The target is a gamma-glutamylcyclotransferase from Cytophagia, or possibly one domain of it, and the binder is a helical minibinder of 72 residues. Every structure here is a prediction, and every verdict on binding is computed from those structures rather than measured.

Target sequence: MMPAYLFTYGTLRREFSNSFAQQLRQKALWCGKASLTGQLYDLGQYPAAVFETAQTQLVHGEVWLLTDFGPTIALLDDYEGTNDPTPEYVRVLVPVHLKNGETLLCWAYQYNFSVSGLPLIAHGDYWRWKNE

Starting design: SPELEELIKKIEEEIKGYSPKAQEEIRKLLEQFKNNPKLFEEFYELKGGSIDKVVKHILLWLRTNFYYYLLD

The starting design sits against a patch of target strands, flanked by loops and a helix. From the binder's second helix, L29 and F33 rest on the target's L29 and T67, with F33 also reaching target L65. Binder Q32 hydrogen-bonds to target T67 and lies against D68. Binder N36, K38 and L39 gather around the target's M1.

In the binder's third helix, E42 hydrogen-bonds to target Y5, F43 covers target L29, C31 and L65, and L46 meets target C31. In the fourth, H57 lies against target W30 and bonds to its backbone, while W61 bonds to the backbone of target R25 and A28 and rests on target Q26 and L29. Binder N65 touches target R25 and Q26, and binder F66 also touches Q26.

Each step mutates the binder's parent sequence, meaning the best design so far, and is compared with it.

What is the predicted binding outcome of D72N? A reduction. D72 is the binder's last residue, in a loop with no lasting contact with the target. Swapping its carboxylate for an amide removes a negative charge, and the variant cannot be placed on the target with confidence. The contacts do not explain why. D72 stays.

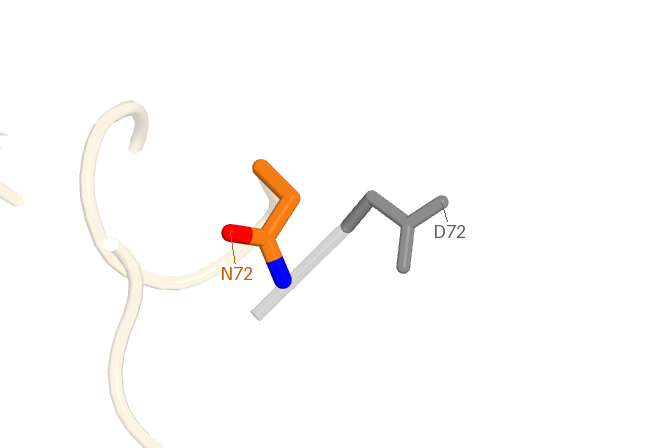
D72N laid onto the parent's pose, with the old side chain gray and the new one orange; target residues are blue in close-ups, though none is near enough to appear here. Each close-up shows one of several predicted models, with close polar atoms joined by dashes; the description keeps to bonds found in a majority of the models.

If F33S is made, is the predicted result a stronger or weaker binder? Much weaker. In the parent sequence, the F33 ring extends from the second helix over the target's L29, L65 and T67. With serine, no reliable binding position emerges. A small, polar side chain probably leaves this largely hydrophobic patch uncovered, and F33 is kept.

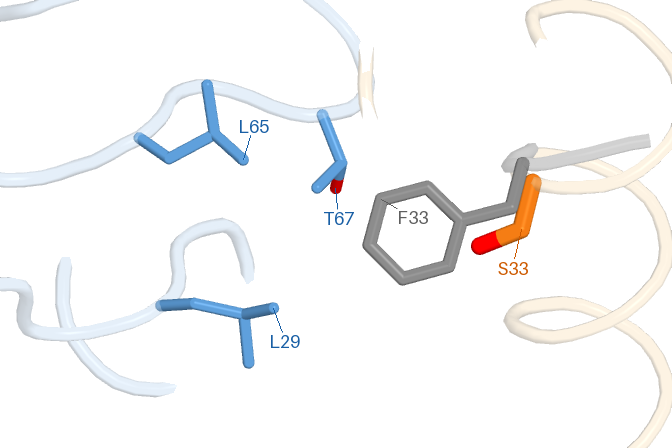
F33S laid onto the parent's pose, with target L29, L65 and T67.

How does the I11A variant stack up against the parent sequence on predicted binding? Ahead of it. Position 11 is in the first helix, and neither isoleucine nor alanine makes steady contact with the target. Elsewhere, binder Y68 gains a hydrogen bond to target Q26, and binder H57 stops resting against target W30. The benefit seems indirect, perhaps because a smaller side chain lets the helices settle differently. I11A joins the parent sequence.

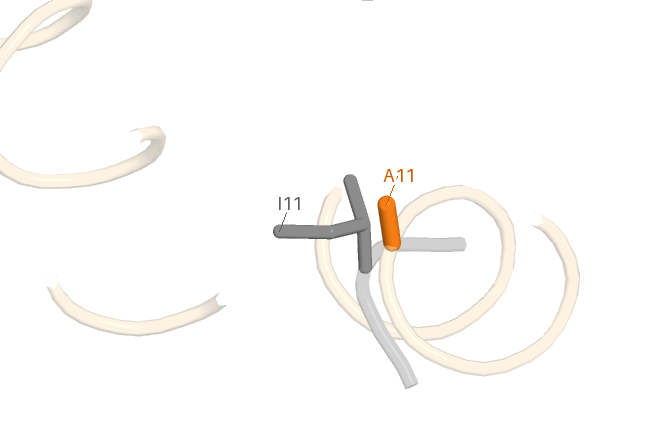
I11A in close-up, with no target residue near enough to draw.

Consider W61T. Does it raise, lower or preserve predicted binding? It lowers it sharply. W61, in the fourth helix, hydrogen-bonds to the backbone of target R25 and A28 while lying across target Q26 and L29. The threonine variant has no dependable placement. Threonine has a hydroxyl to offer, but it is probably too short to reach that backbone or replace the broad indole ring. W61 remains.

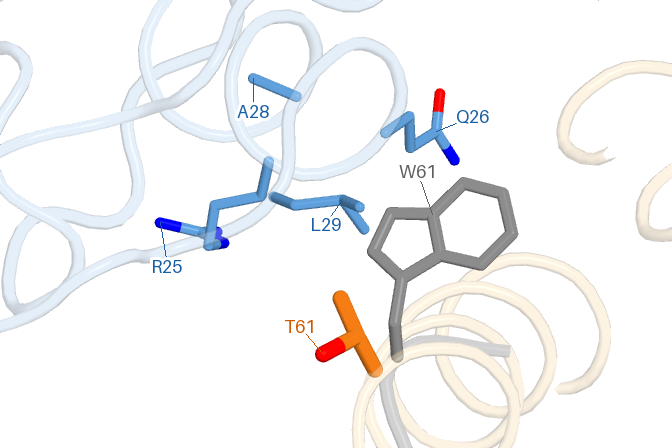
W61T laid onto the parent's pose, with target R25, Q26, A28 and L29.

Does L39W weaken the modelled interaction with the target? Yes, greatly. L39, in the third helix, now sits against the target's loop residues M1 and T67. With tryptophan there, the model does not settle on a convincing complex. Both side chains are hydrophobic, so the likely difficulty is fitting a large, rigid ring into a space suited to leucine. The mutation is dropped.

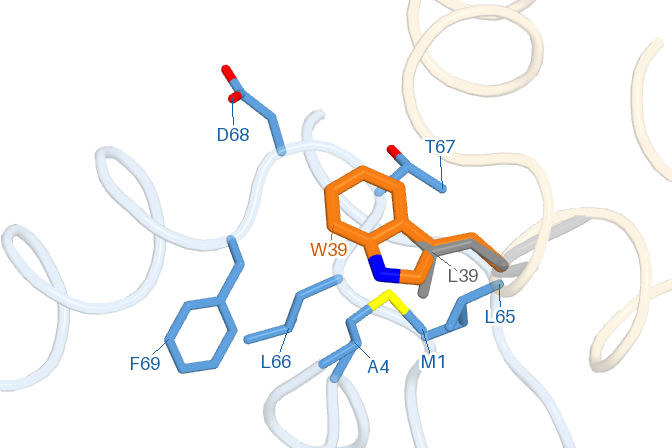
L39W laid onto the parent's pose, with target residues including M1, A4, L65 and T67.

For Q32F, which way does predicted binding move? Upward. Glutamine at this second-helix position hydrogen-bonds to target T67 and touches D68. Phenylalanine gives up the bond and the D68 contact, and lies against target L65 and T67 instead.

Its neighbors shift too. Binder F33 leaves target T67 and engages L65, binder L39 leaves T67 for target A4 and Y5, and binder K38 loses target M1. Covering the nonpolar surface around target L65 appears to be worth more than an exposed hydrogen bond that water could also supply. Q32F is carried forward alongside I11A.

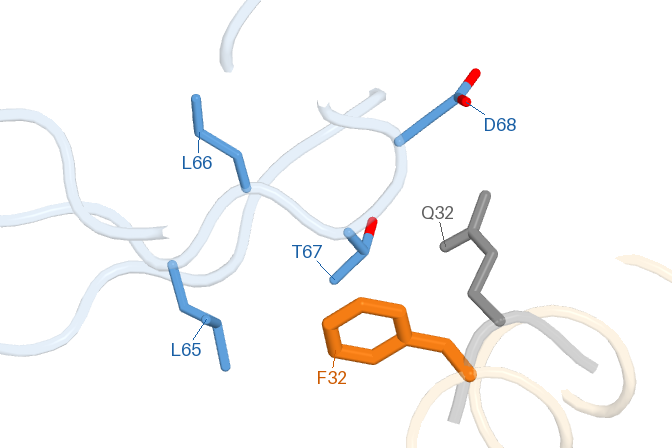
Q32F with target L65, L66, T67 and D68.

What outcome is predicted for binding with L29K? A large reduction. The binder's L29, in the second helix, rests on the target's L29 and T67. Lysine keeps that packing and adds a hydrogen bond to T67, while binder N65 trades its backbone's bond to target Q26 for a bond to the backbone of target R25. The contacts alone do not suggest such a loss. One possible cost is holding a charged group beside a hydrophobic patch, where it is partly deprived of water. Leucine stays.

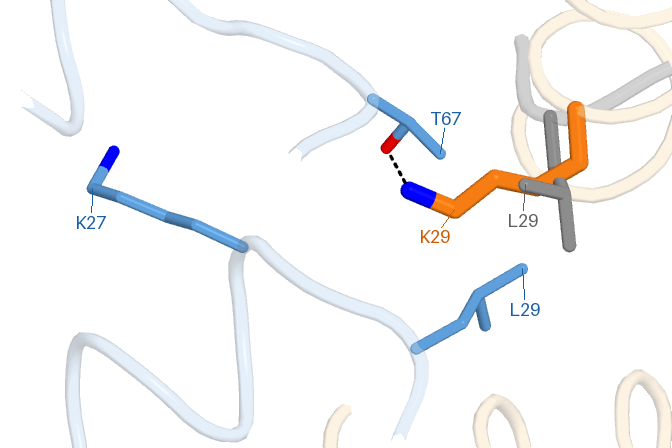
Binder mutation L29K with target K27, L29 and T67.

Would N65F be expected to give a stronger or weaker binder? A far weaker one. Binder N65, in the fourth helix, nestles against R25 and Q26 on the target's helix, and its own backbone hydrogen-bonds to Q26. The phenylalanine variant has no trustworthy bound arrangement. A bulky, nonpolar ring may be a poor match for this close, polar contact, and N65 is retained.

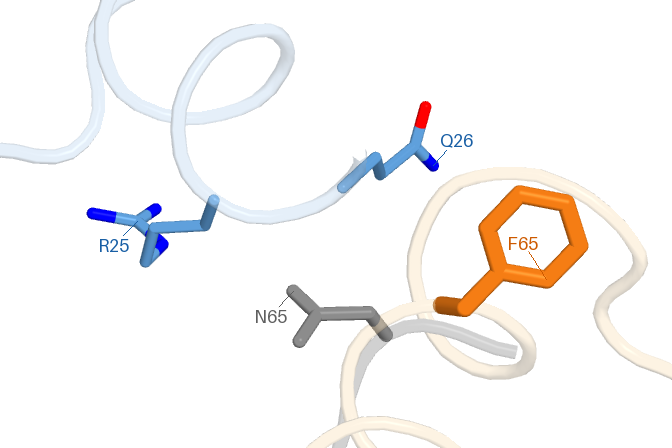
N65F laid onto the parent's pose, with target R25 and Q26.

Where does L39I stand against the parent sequence on modelled binding? Far behind it. Binder L39 now fits against target A4, Y5 and L65. Isoleucine keeps L65 but touches target M1 in place of A4 and Y5. The two side chains are the same size, but isoleucine branches closer to the backbone. Together with the tryptophan result, this suggests that the site selects for leucine's particular shape. L39 stays.

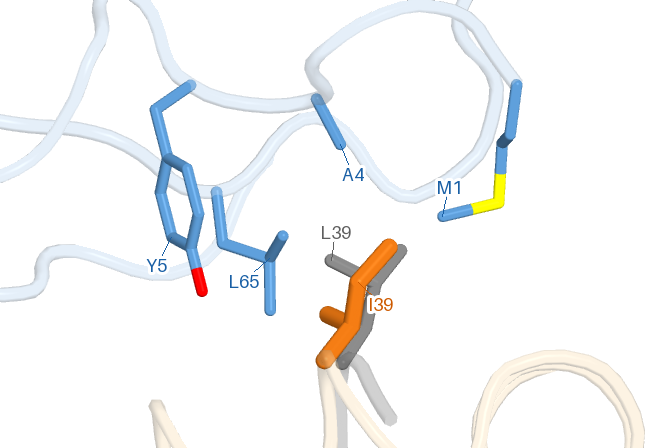
L39I with target M1, A4, Y5 and L65.

Take W61I. Is predicted binding raised, lowered or preserved? Lowered, by a wide margin. In the parent sequence, W61 bonds to the backbone of target R25 and A28 and covers target L29. With isoleucine, the binder's position becomes uncertain. Isoleucine is hydrophobic, but its side chain cannot donate a hydrogen bond and, like threonine's, probably lacks the reach and breadth of the ring. The parent sequence is unchanged.

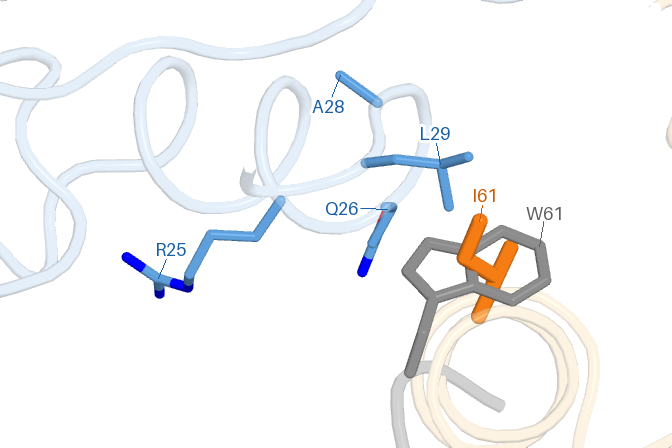
W61I with target R25, Q26, A28 and L29.

Is N65Q predicted to weaken the interaction? Yes, considerably. Glutamine keeps asparagine's amide on a chain one carbon longer. It still touches target Q26, but loses target R25, and the bond from the binder's backbone to Q26 gives way to one with Q26's backbone. Farther off, binder L46 picks up target L98 and binder F32 loses target L65. Since phenylalanine also fares poorly here, the position seems to have little room for anything larger than asparagine. N65 is kept.

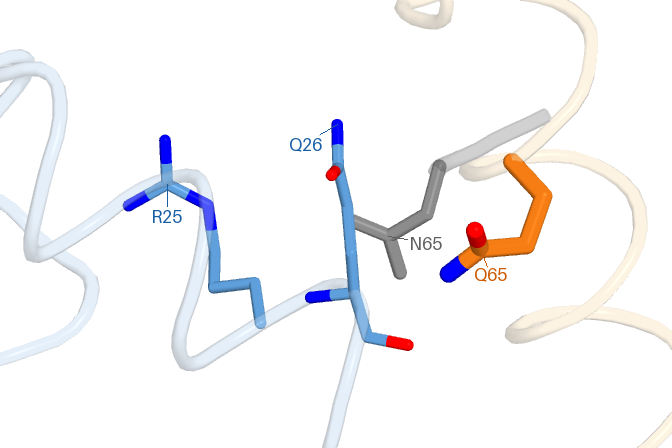
N65Q with target R25 and Q26.

In which direction does L29F shift computed binding? Steeply downward. Leucine at binder position 29 lies against the target's L29 and T67, whereas the phenylalanine variant cannot be positioned reliably. The ring is nonpolar but wider and stiffer, and may crowd a spot close to binder F32 and F33. With lysine also disfavored, a moderately sized aliphatic side chain looks the best fit, and leucine remains.

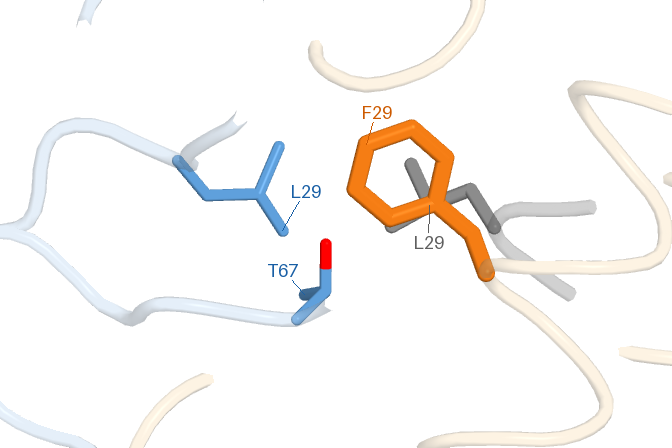
Binder mutation L29F with target L29 and T67.

What does the model predict for binding with L46I? An improvement. L46, in the third helix, touches target C31. Isoleucine holds that contact and also reaches target L98, on another strand. Its different branching probably fits this hydrophobic surface more fully. The same swap is costly at position 39, so its value depends on the local shape of the target. L46I enters the parent sequence.

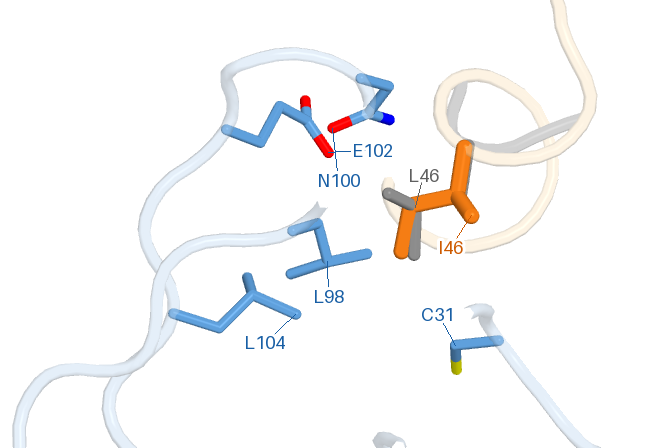
L46I with target C31, L98, N100, E102 and L104.

With Y68E, is the binder predicted to be stronger or weaker? Stronger. Binder Y68 lies in the loop after the fourth helix and by now only grazes target Q26. Glutamate makes no persistent contact at all, so the interface offers no direct explanation. A charged side chain may simply suit a water-facing position better than an aromatic ring with little to lean on. Y68E is carried forward.

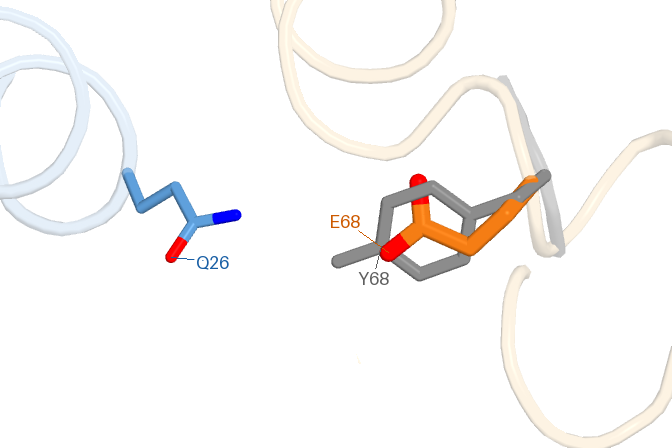
Y68E with target Q26.

How does F32H compare with the parent sequence on predicted binding? It falls well behind. Binder F32 covers target L65 and T67, and with histidine no convincing complex is found. Histidine is also a flat ring, but it is smaller and more polar. Since phenylalanine outdoes glutamine here as well, its nonpolar surface is probably what counts. F32 stays.

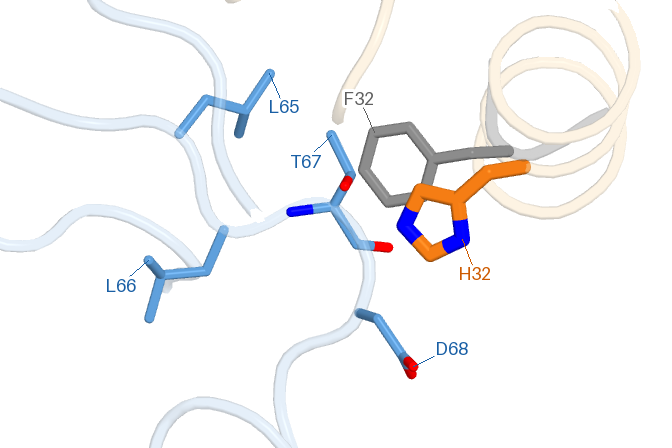
F32H with target L65, L66, T67 and D68.

Consider W61Q. Does it raise, lower or preserve modelled binding? It lowers it substantially. Glutamine reproduces tryptophan's hydrogen bonds to the backbone of target R25 and A28, adds one to the backbone of W30 and still touches target L29, though it loses Q26.

Around it, binder K47 moves its backbone-directed bond from target W30 to C31, and binder H57 gains target L29. Binder N65 bonds to the backbone of target R25 instead of using its own backbone to hold Q26, and binder L29 loses target T67. Hydrogen bonds alone are apparently not enough at position 61. Threonine, isoleucine and glutamine all lack the large ring, which probably fills the space and steadies the neighboring contacts. W61 is retained.

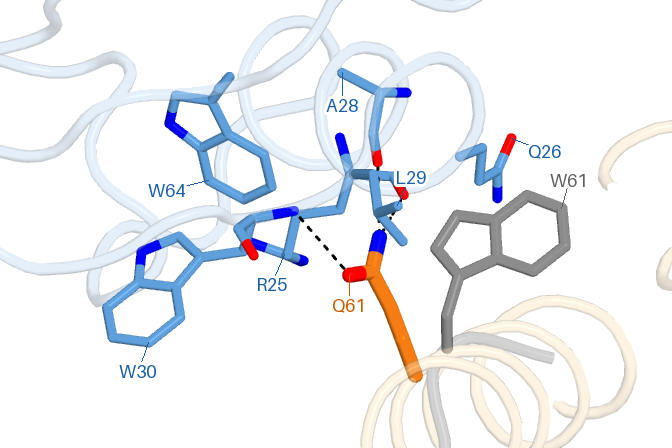
W61Q with target R25, Q26, A28, L29, W30 and W64.

The best design overall is I11A+Q32F+L46I+Y68E. It is predicted to bind far better than the starting design, and its interface is modelled with confidence.

Final design: SPELEELIKKAEEEIKGYSPKAQEEIRKLLEFFKNNPKLFEEFYEIKGGSIDKVVKHILLWLRTNFYEYLLD

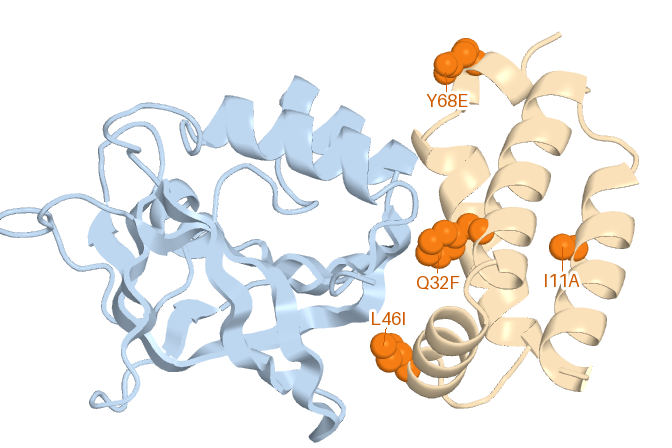
The whole final complex, with the target pale blue, the binder pale orange and the side chains that differ from the start as orange spheres.

What does this target want from a binder? The predictions favor well-fitted hydrophobic cover over its strands, centered on target L29, C31 and L65. On the binder, that means phenylalanine at 32 and 33, leucine at 29 and 39, and isoleucine at 46, reaching toward target L98. Near the target's helix, they favor tryptophan at 61, which combines a broad ring with backbone hydrogen bonding, and a compact asparagine at 65 against target R25 and Q26. Binder N36, E42, F43, K47, H57 and F66 also make contacts in the final model, but their importance is untested.

The predictions disfavor polar or charged replacements at binder positions 29, 32 and 33, aromatic rings at 29 and 39, isoleucine at 39, smaller side chains at 61 and larger ones at 65. An added hydrogen bond does not make up for these mismatches in the variants tried. Away from the main contacts, the predictions prefer A11, E68 and the original D72, for reasons the interface does not reveal.